Designing a minibinder against a bacterial putative ATP-dependent zinc protease domain-containing protein

Target sequence: MKQPQQTTLSSATVVGWREWLSLPALGIERIKAKVDTGARTSAIHAFEVEPFQKQNAQWVRFALHPNQDDTETVIWCEAEVIDERNVTDSGGHTEKRFVILTEVKMGPLTWPIEVTLTNRDNMLFRMLLGRTAMTAGHIIVNPSMSFLTDESQGPHNDTQPTNEILDGESE

Starting binder, 70 residues: MKIYQWEDENGQIYQIAPTFDSEKKEREFEAAAERLEASGLPPSEPFRALLRLLVRLLREAKREERARNQ

Structure prediction before any mutation:
């Protein structure tokens, strides 16, 4: 009998260049993420990042704002640290960041991803979904579409001009 | 690469496609997955238990890597 772990799915999930997702283990029901092929590892904006020891392992406690343009809603999270990794930004500046493993839910799929905690504020996206997450989720990006996996808003075609001013979504 | 996948009653698919730096860690993960699949628990429970194991194995791999580089 074939074990479930022996099946390789041949089809990939096509997603837009930005998606709504959830991080259930962190208590985040909805967060907007850029699907960023330029980033190896996923990142989330976090503040008040404090390491601590629990059950003979290093953990991190941190806070985040899950909604863009809302600094009043704060979610406090804890996660076990799997690594401290040097990350070099586009300006050549290197920082050491904590890396956690957490589950992500996007559409019908839930899978584990590595996420770095960055203190760099990104007004357009609190989260970047990087290449390792895309590989682990078998994800292919359609750069002309948005929110393909979110049933509540439906897909958007981002290659067509619009007569409406889009709220902060000018990429 | 092995893919572990479960589907719950709502159509949610839980998936882990792990890679390991050693056959020992791979066998440990596989043994745990087999025990949990036999348990009859709702799919989210074996998934989360395996995530906790994966965290431990990844941390061990990183500790071993750092020790080699010191």
């Amino acid at each position: 009998m074939k074990q479930p772990q022996q099946t390789t799915l041949s089809s990939a999930t096509v997603v837009g260049w930005r998606e709504w997702l959830s991080l259930p283990a962190l208590g985040i029901e909805r967060i907007k993420a850029k699907v960023d092929t330029g980033a190896r590892t996923s990142a989330i904006h976090a503040f008040e990042v404090e390491p601590f020891q629990k059950q003979n392992a290093q953990w991190v406690r941190f806070a985040l704002h899950p909604n863009q343009d809302d600094t009043e809603t704060v979610i406090w999270c804890e996660a076990e640290v799997i690594d401290e990794r040097n990350v070099t930004d586009s300006g050549g500046h290197t920082e050491k960041r904590f890396v956690i493993l957490t589950e992500v839910k996007m559409g019908p799929l839930t899978w584990p991803i590595e996420v770095t905690l960055t203190n760099r504020d990104n007004m357009l996206f609190r989260m970047l979904l990087g290449r390792t997450a895309m590989t682990a989720g078998h994800i292919i990006v359609n750069p002309s579409m948005s929110f393909l996996t979110d049933e509540s808003q439906g897909p958007h075609n981002d290659t067509q001009p619009t007569n409406e001013i889009l709220d902060g979504e000018s990429e | 690469m092995k893919i572990y996948q479960w589907e719950d009653e709502n159509g949610q698919i839980y998936q882990i496609a792990p890679t390991f730096d050693s056959e020992k860690k791979e066998r440990e993960f596989e043994a745990a997955a087999e025990r949990l699949e036999a348990s009859g628990l709702p799919p989210s429970e074996p998934f989360r238990a395996l995530l906790r194991l994966l965290v431990r194995l990844l941390r061990e791999a990183k500790r071993e890597e750092r020790a080699r580089n010191q």

The site centres on the target's strand L109 to P112, which pairs with the binder's second strand. The binder's second helix crosses target L101 and reaches the acidic target residues E80, D83 and E103.

Every structure and binding effect here is computed, not measured. Each step mutates the parent sequence, meaning the best design so far, and only a predicted improvement replaces it.

Problem 1. What does F47L, in the binder's second helix, do?

Solution. The variant is predicted to bind far more weakly. F47 rests against target E103, T110, W111 and P112, whereas with leucine the binder cannot be placed reliably. The smaller side chain probably cannot replace the ring's broad surface.

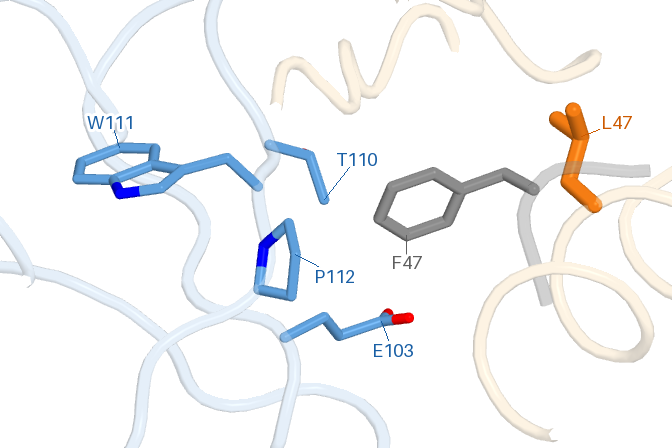
F47L laid onto the parent's pose, with the old side chain gray, the new one orange, and target E103, T110, W111 and P112 blue. Only one of the repeated predictions is pictured each time, with dashes for its possible hydrogen bonds; only those that persist from model to model count as bonds in the text.

Problem 2. How does Q15L, in the second strand, fare?

Solution. Predicted binding is about the same. Leucine gives up a hydrogen bond to the target's A136 backbone, but keeps the backbone pairing with T110, still touches L109 and adds L9 and G137. The extra packing may offset the lost bond.

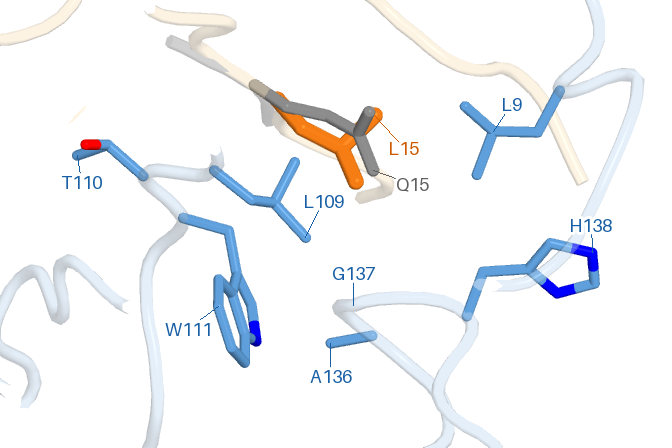
Q15L with target L9, L109, T110, A136 and G137.

Problem 3. What follows from R66H, late in the second helix?

Solution. Predicted binding hardly moves. Histidine loses arginine's salt bridge to target D83 and its hydrogen bond to the E84 backbone, so these peripheral links appear dispensable.

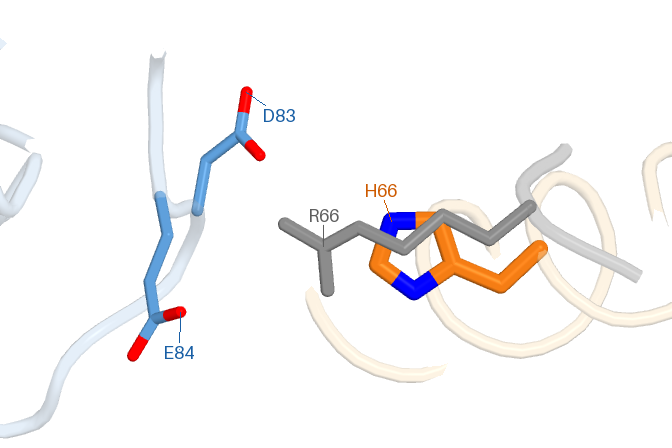
R66H with target D83 and E84.

Problem 4. What about I3V+I13P+A17P+E30R?

Solution. This design is predicted to bind far more weakly, and it has no dependable placement. In the parent, loop residues I3 and A17 only graze the target, and first-helix E30 makes no lasting contact. I13, however, pairs its backbone with target P108 and T110. Proline lacks an amide hydrogen and could disrupt that pairing, though its effect is not isolated.

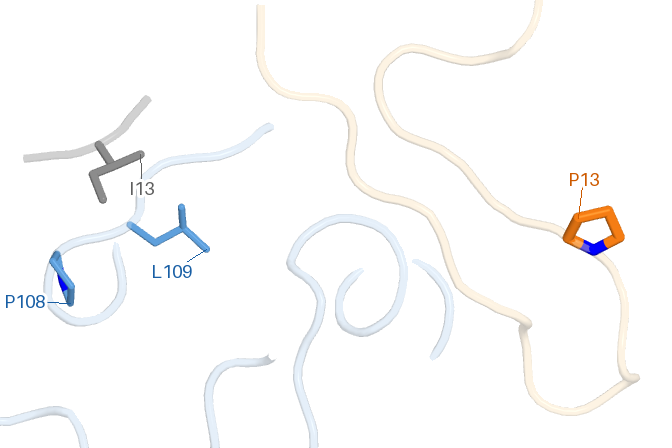
I13P laid onto the parent's pose, with target P108 and L109.

Problem 5. Does Q5D, in the first strand, matter?

Solution. It is predicted to bind more weakly. Neither residue holds a target contact. Binder Q15 loses its bond to target A136, but step 2 tolerates that loss, so the contacts leave this result unexplained.

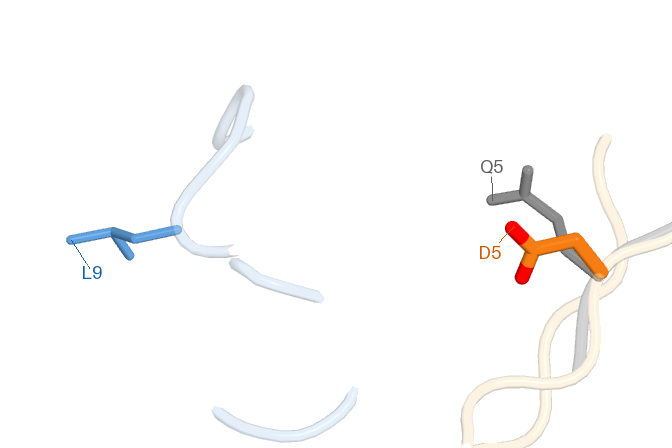
Q5D with target L9.

Problem 6. What does I13R do in the second strand?

Solution. Predicted binding stays level. Arginine keeps the backbone bonds to target P108 and T110 and the contact with L109, although binder Q12 loses its hydrogen bonds. Position 13 seems to depend mainly on its backbone.

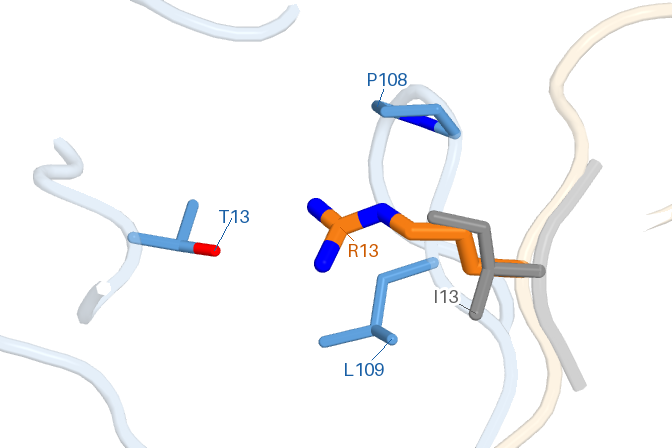
I13R with target T13, P108 and L109.

Problem 7. How does R59K, in the second helix, compare?

Solution. The variant is predicted to bind more tightly and becomes the parent sequence. Lysine keeps the salt bridge to target E80 and leans on I82 instead of A57, while binder V55 leaves target E80. Lysine's slimmer chain may fit better between the acid and its nonpolar neighbour.

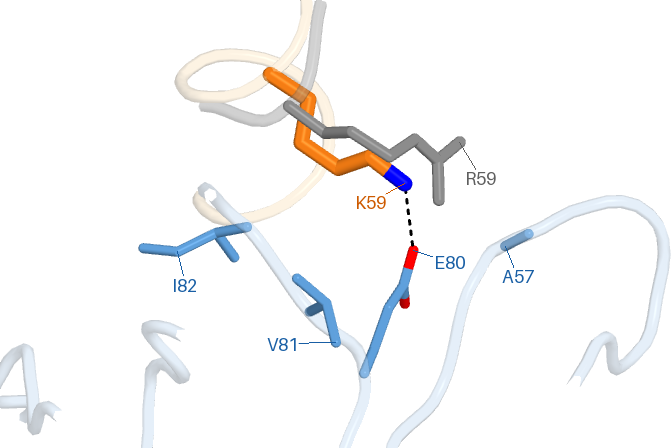
R59K with target A57, E80 and I82.

Problem 8. What comes of K2R+P18A+G40N+V55A?

Solution. Little changes in predicted binding. The three new loop residues make no lasting target contact. In the second helix, alanine only brushes target I82 and L101, which valine sits against, while binder L54 gains target P112. Valine's packing appears nonessential here.

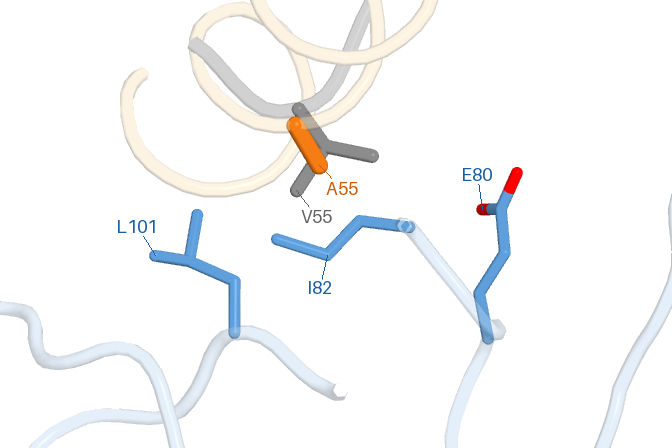
V55A with target E80, I82 and L101.

Problem 9. How does M1H+Q15S+E30R+R48D fare?

Solution. It is predicted to bind about as tightly as the parent. Binder positions 1 and 30 stay off the interface. Serine keeps the backbone pairing with target T110 but loses L109 and A136. Binder D48, in the second helix, puts a negative charge near target E103, yet the combination tolerates this.

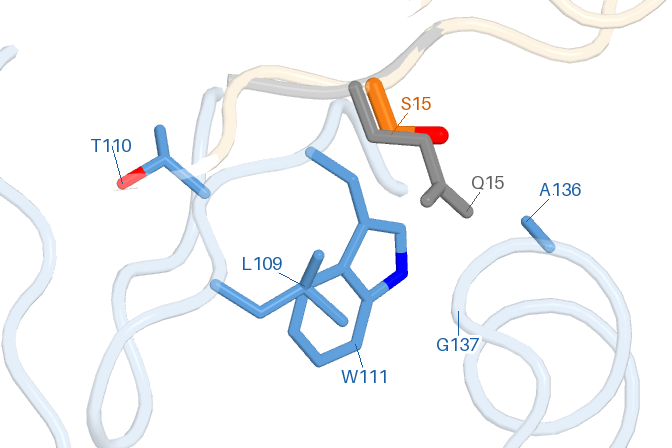
Q15S with target L109, T110 and A136.

Problem 10. What does K2R do alone, in the binder's opening loop?

Solution. Predicted binding is essentially unchanged. Arginine settles against target Q6, which lysine only skims, and binder I3 meets target H138. Added contacts need not bring a benefit.

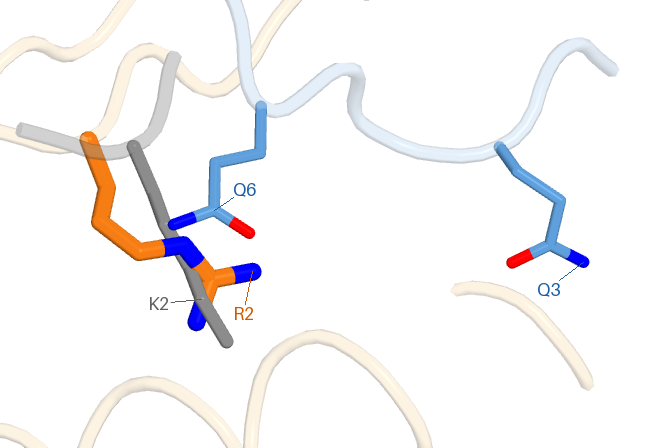
K2R with target Q3 and Q6.

Problem 11. What about G11A, in the second strand?

Solution. The prediction is for similar binding. Both residues scarcely reach target P108. Binder Q12 trades its P108 contacts and K105 packing for a hydrogen bond to target K105, while binder M1 and A17 meet target T135 and A136, respectively. These shifts may cancel.

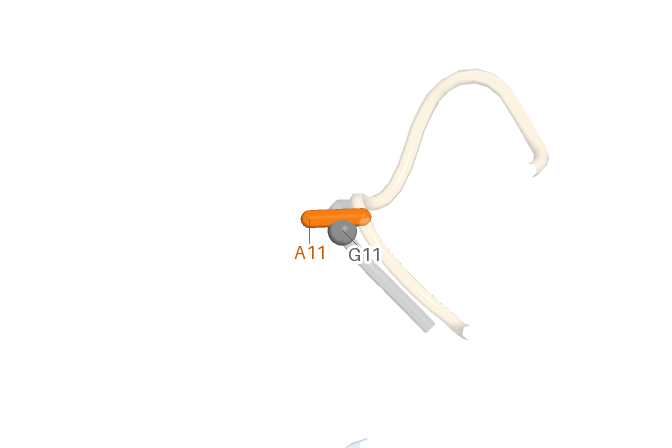
G11A, with no target residue near enough to draw.

Problem 12. What follows from K2I+I13R+E34D+F47W?

Solution. The design is predicted to bind more weakly. Tryptophan hydrogen-bonds to target E103 but loses T110 and W111. Binder R13 loses its backbone bond to target P108, and binder L58 leaves target L101. New contacts near the target's N terminus, including a salt bridge from binder D34 to target K2, do not make up for this. The bulkier ring may fit poorly, but it is not tested alone.

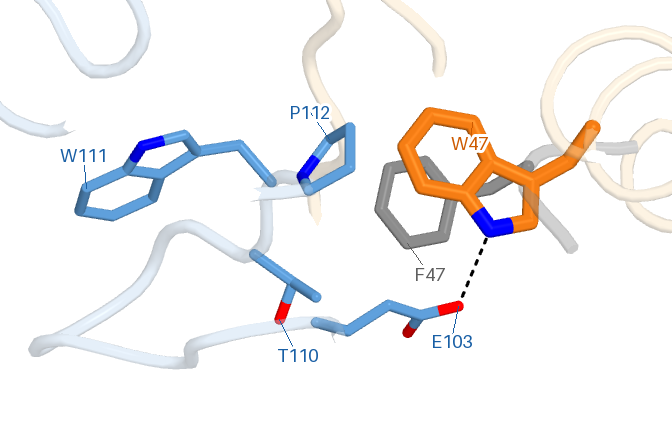
F47W with target E103, T110, W111 and P112.

Problem 13. How does Y4E, in the first strand, compare?

Solution. Weaker binding is predicted. Tyrosine lies against target P4, and glutamate loses that contact, although binder L54 gains target P112. Aromatic rings stack well on proline, which may explain the preference.

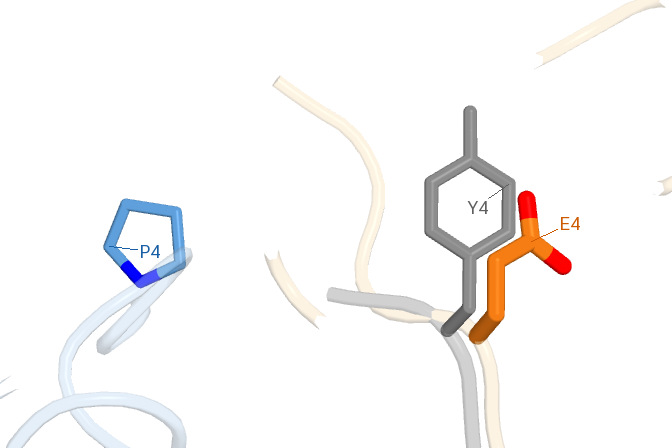
Y4E with target P4.

Problem 14. How does Y14S, in the second strand, compare?

Solution. This variant is predicted to bind more tightly, so Y14S joins R59K in the parent sequence. Serine largely gives up tyrosine's contact with target T110. Binder Q12 now hydrogen-bonds to target K105 instead of P108 and T110, while binder A17 and L51 gain target A136 and E103, respectively. Removing the ring may let its neighbours settle better.

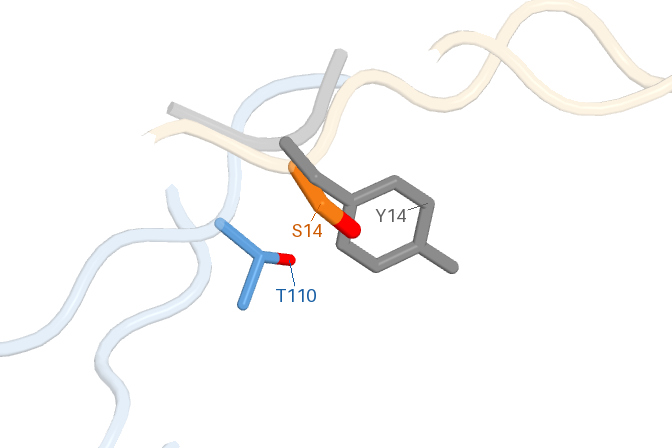
Y14S with target T110.

Problem 15. What comes of K2R+I3T+L51M+V55R?

Solution. Tighter binding is predicted, and all four mutations enter the parent sequence. Binder R2 makes no lasting contact. T3 hydrogen-bonds to target H138, replacing isoleucine's packing against target T7 and H138 and its backbone bond to target Q5. In the second helix, M51 keeps target P112 and exchanges E103 for L101. Where valine touches target L101, R55 bonds to that residue's backbone and stretches along E80 and I82. A long, positive side chain plausibly suits this acidic edge, but no single mutation can take the credit.

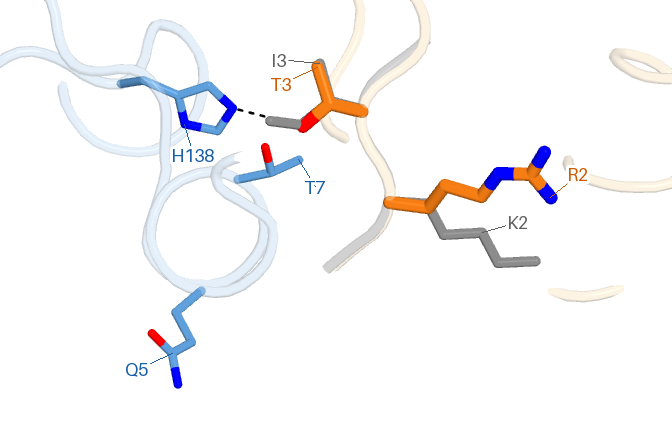
I3T and K2R with target Q5, T7 and H138.

Problem 16. What does T3Q+Q12L+F47Y+R48H do?

Solution. It is predicted to bind far more weakly. Binder Q3 hydrogen-bonds to target S10 as well as H138, L12 touches target K105 and P108 but loses the hydrogen bond, and position 48 remains unengaged. Y47 hydrogen-bonds to target E103 in place of phenylalanine's packing. Binder M51 loses target L101, and R55 shifts its packing from target I82 to L101. The added hydroxyl may unsettle the helix, though the other mutations could be responsible.

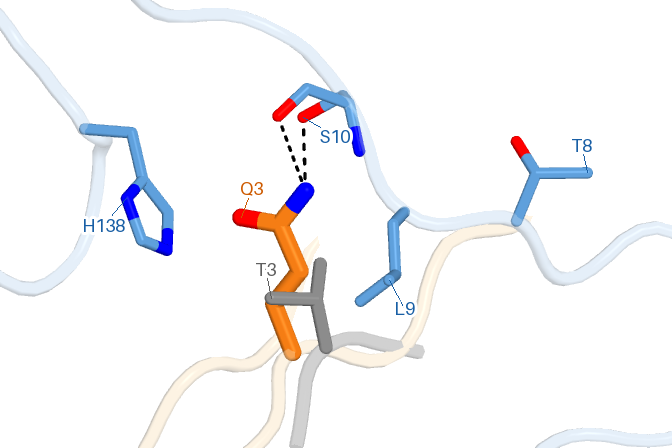
T3Q with target S10 and H138.

The best design comes from step 15. It carries K2R+I3T+Y14S+L51M+V55R+R59K and is predicted to bind far more tightly than the start, with a confidently modelled interface.

Final sequence: MRTYQWEDENGQISQIAPTFDSEKKEREFEAAAERLEASGLPPSEPFRALMRLLRRLLKEAKREERARNQ

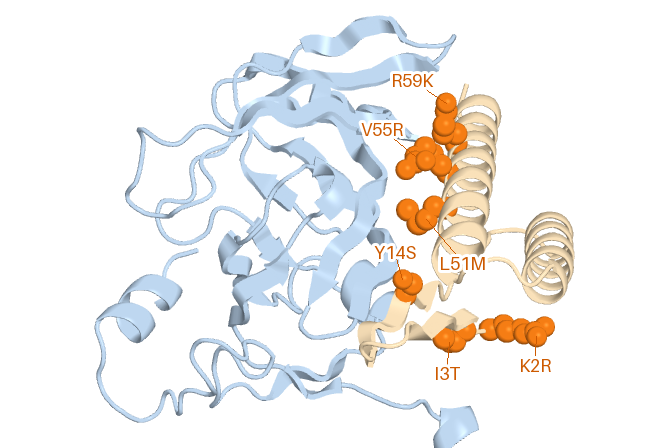
The final complex, with the target pale blue, the binder pale orange and side chains that differ from the start as orange spheres.

The predictions favor a binder strand whose backbone at positions 13 and 15 pairs with target P108 and T110. Side chains there can vary, but proline at 13 is suspect. They prefer small serine to tyrosine at 14, and disfavor glutamate in place of Y4 and aspartate in place of Q5.

Along the binder's second helix, they favor phenylalanine at 47: leucine is predicted to bind far more weakly, and tryptophan and tyrosine appear only in poorer combinations. The best design covers target L101 and P112 with nonpolar residues at 51, 54 and 58, and meets target E80 and I82 with long, positive side chains. Of those, lysine at 59 is supported on its own, and arginine at 55 only as part of a group.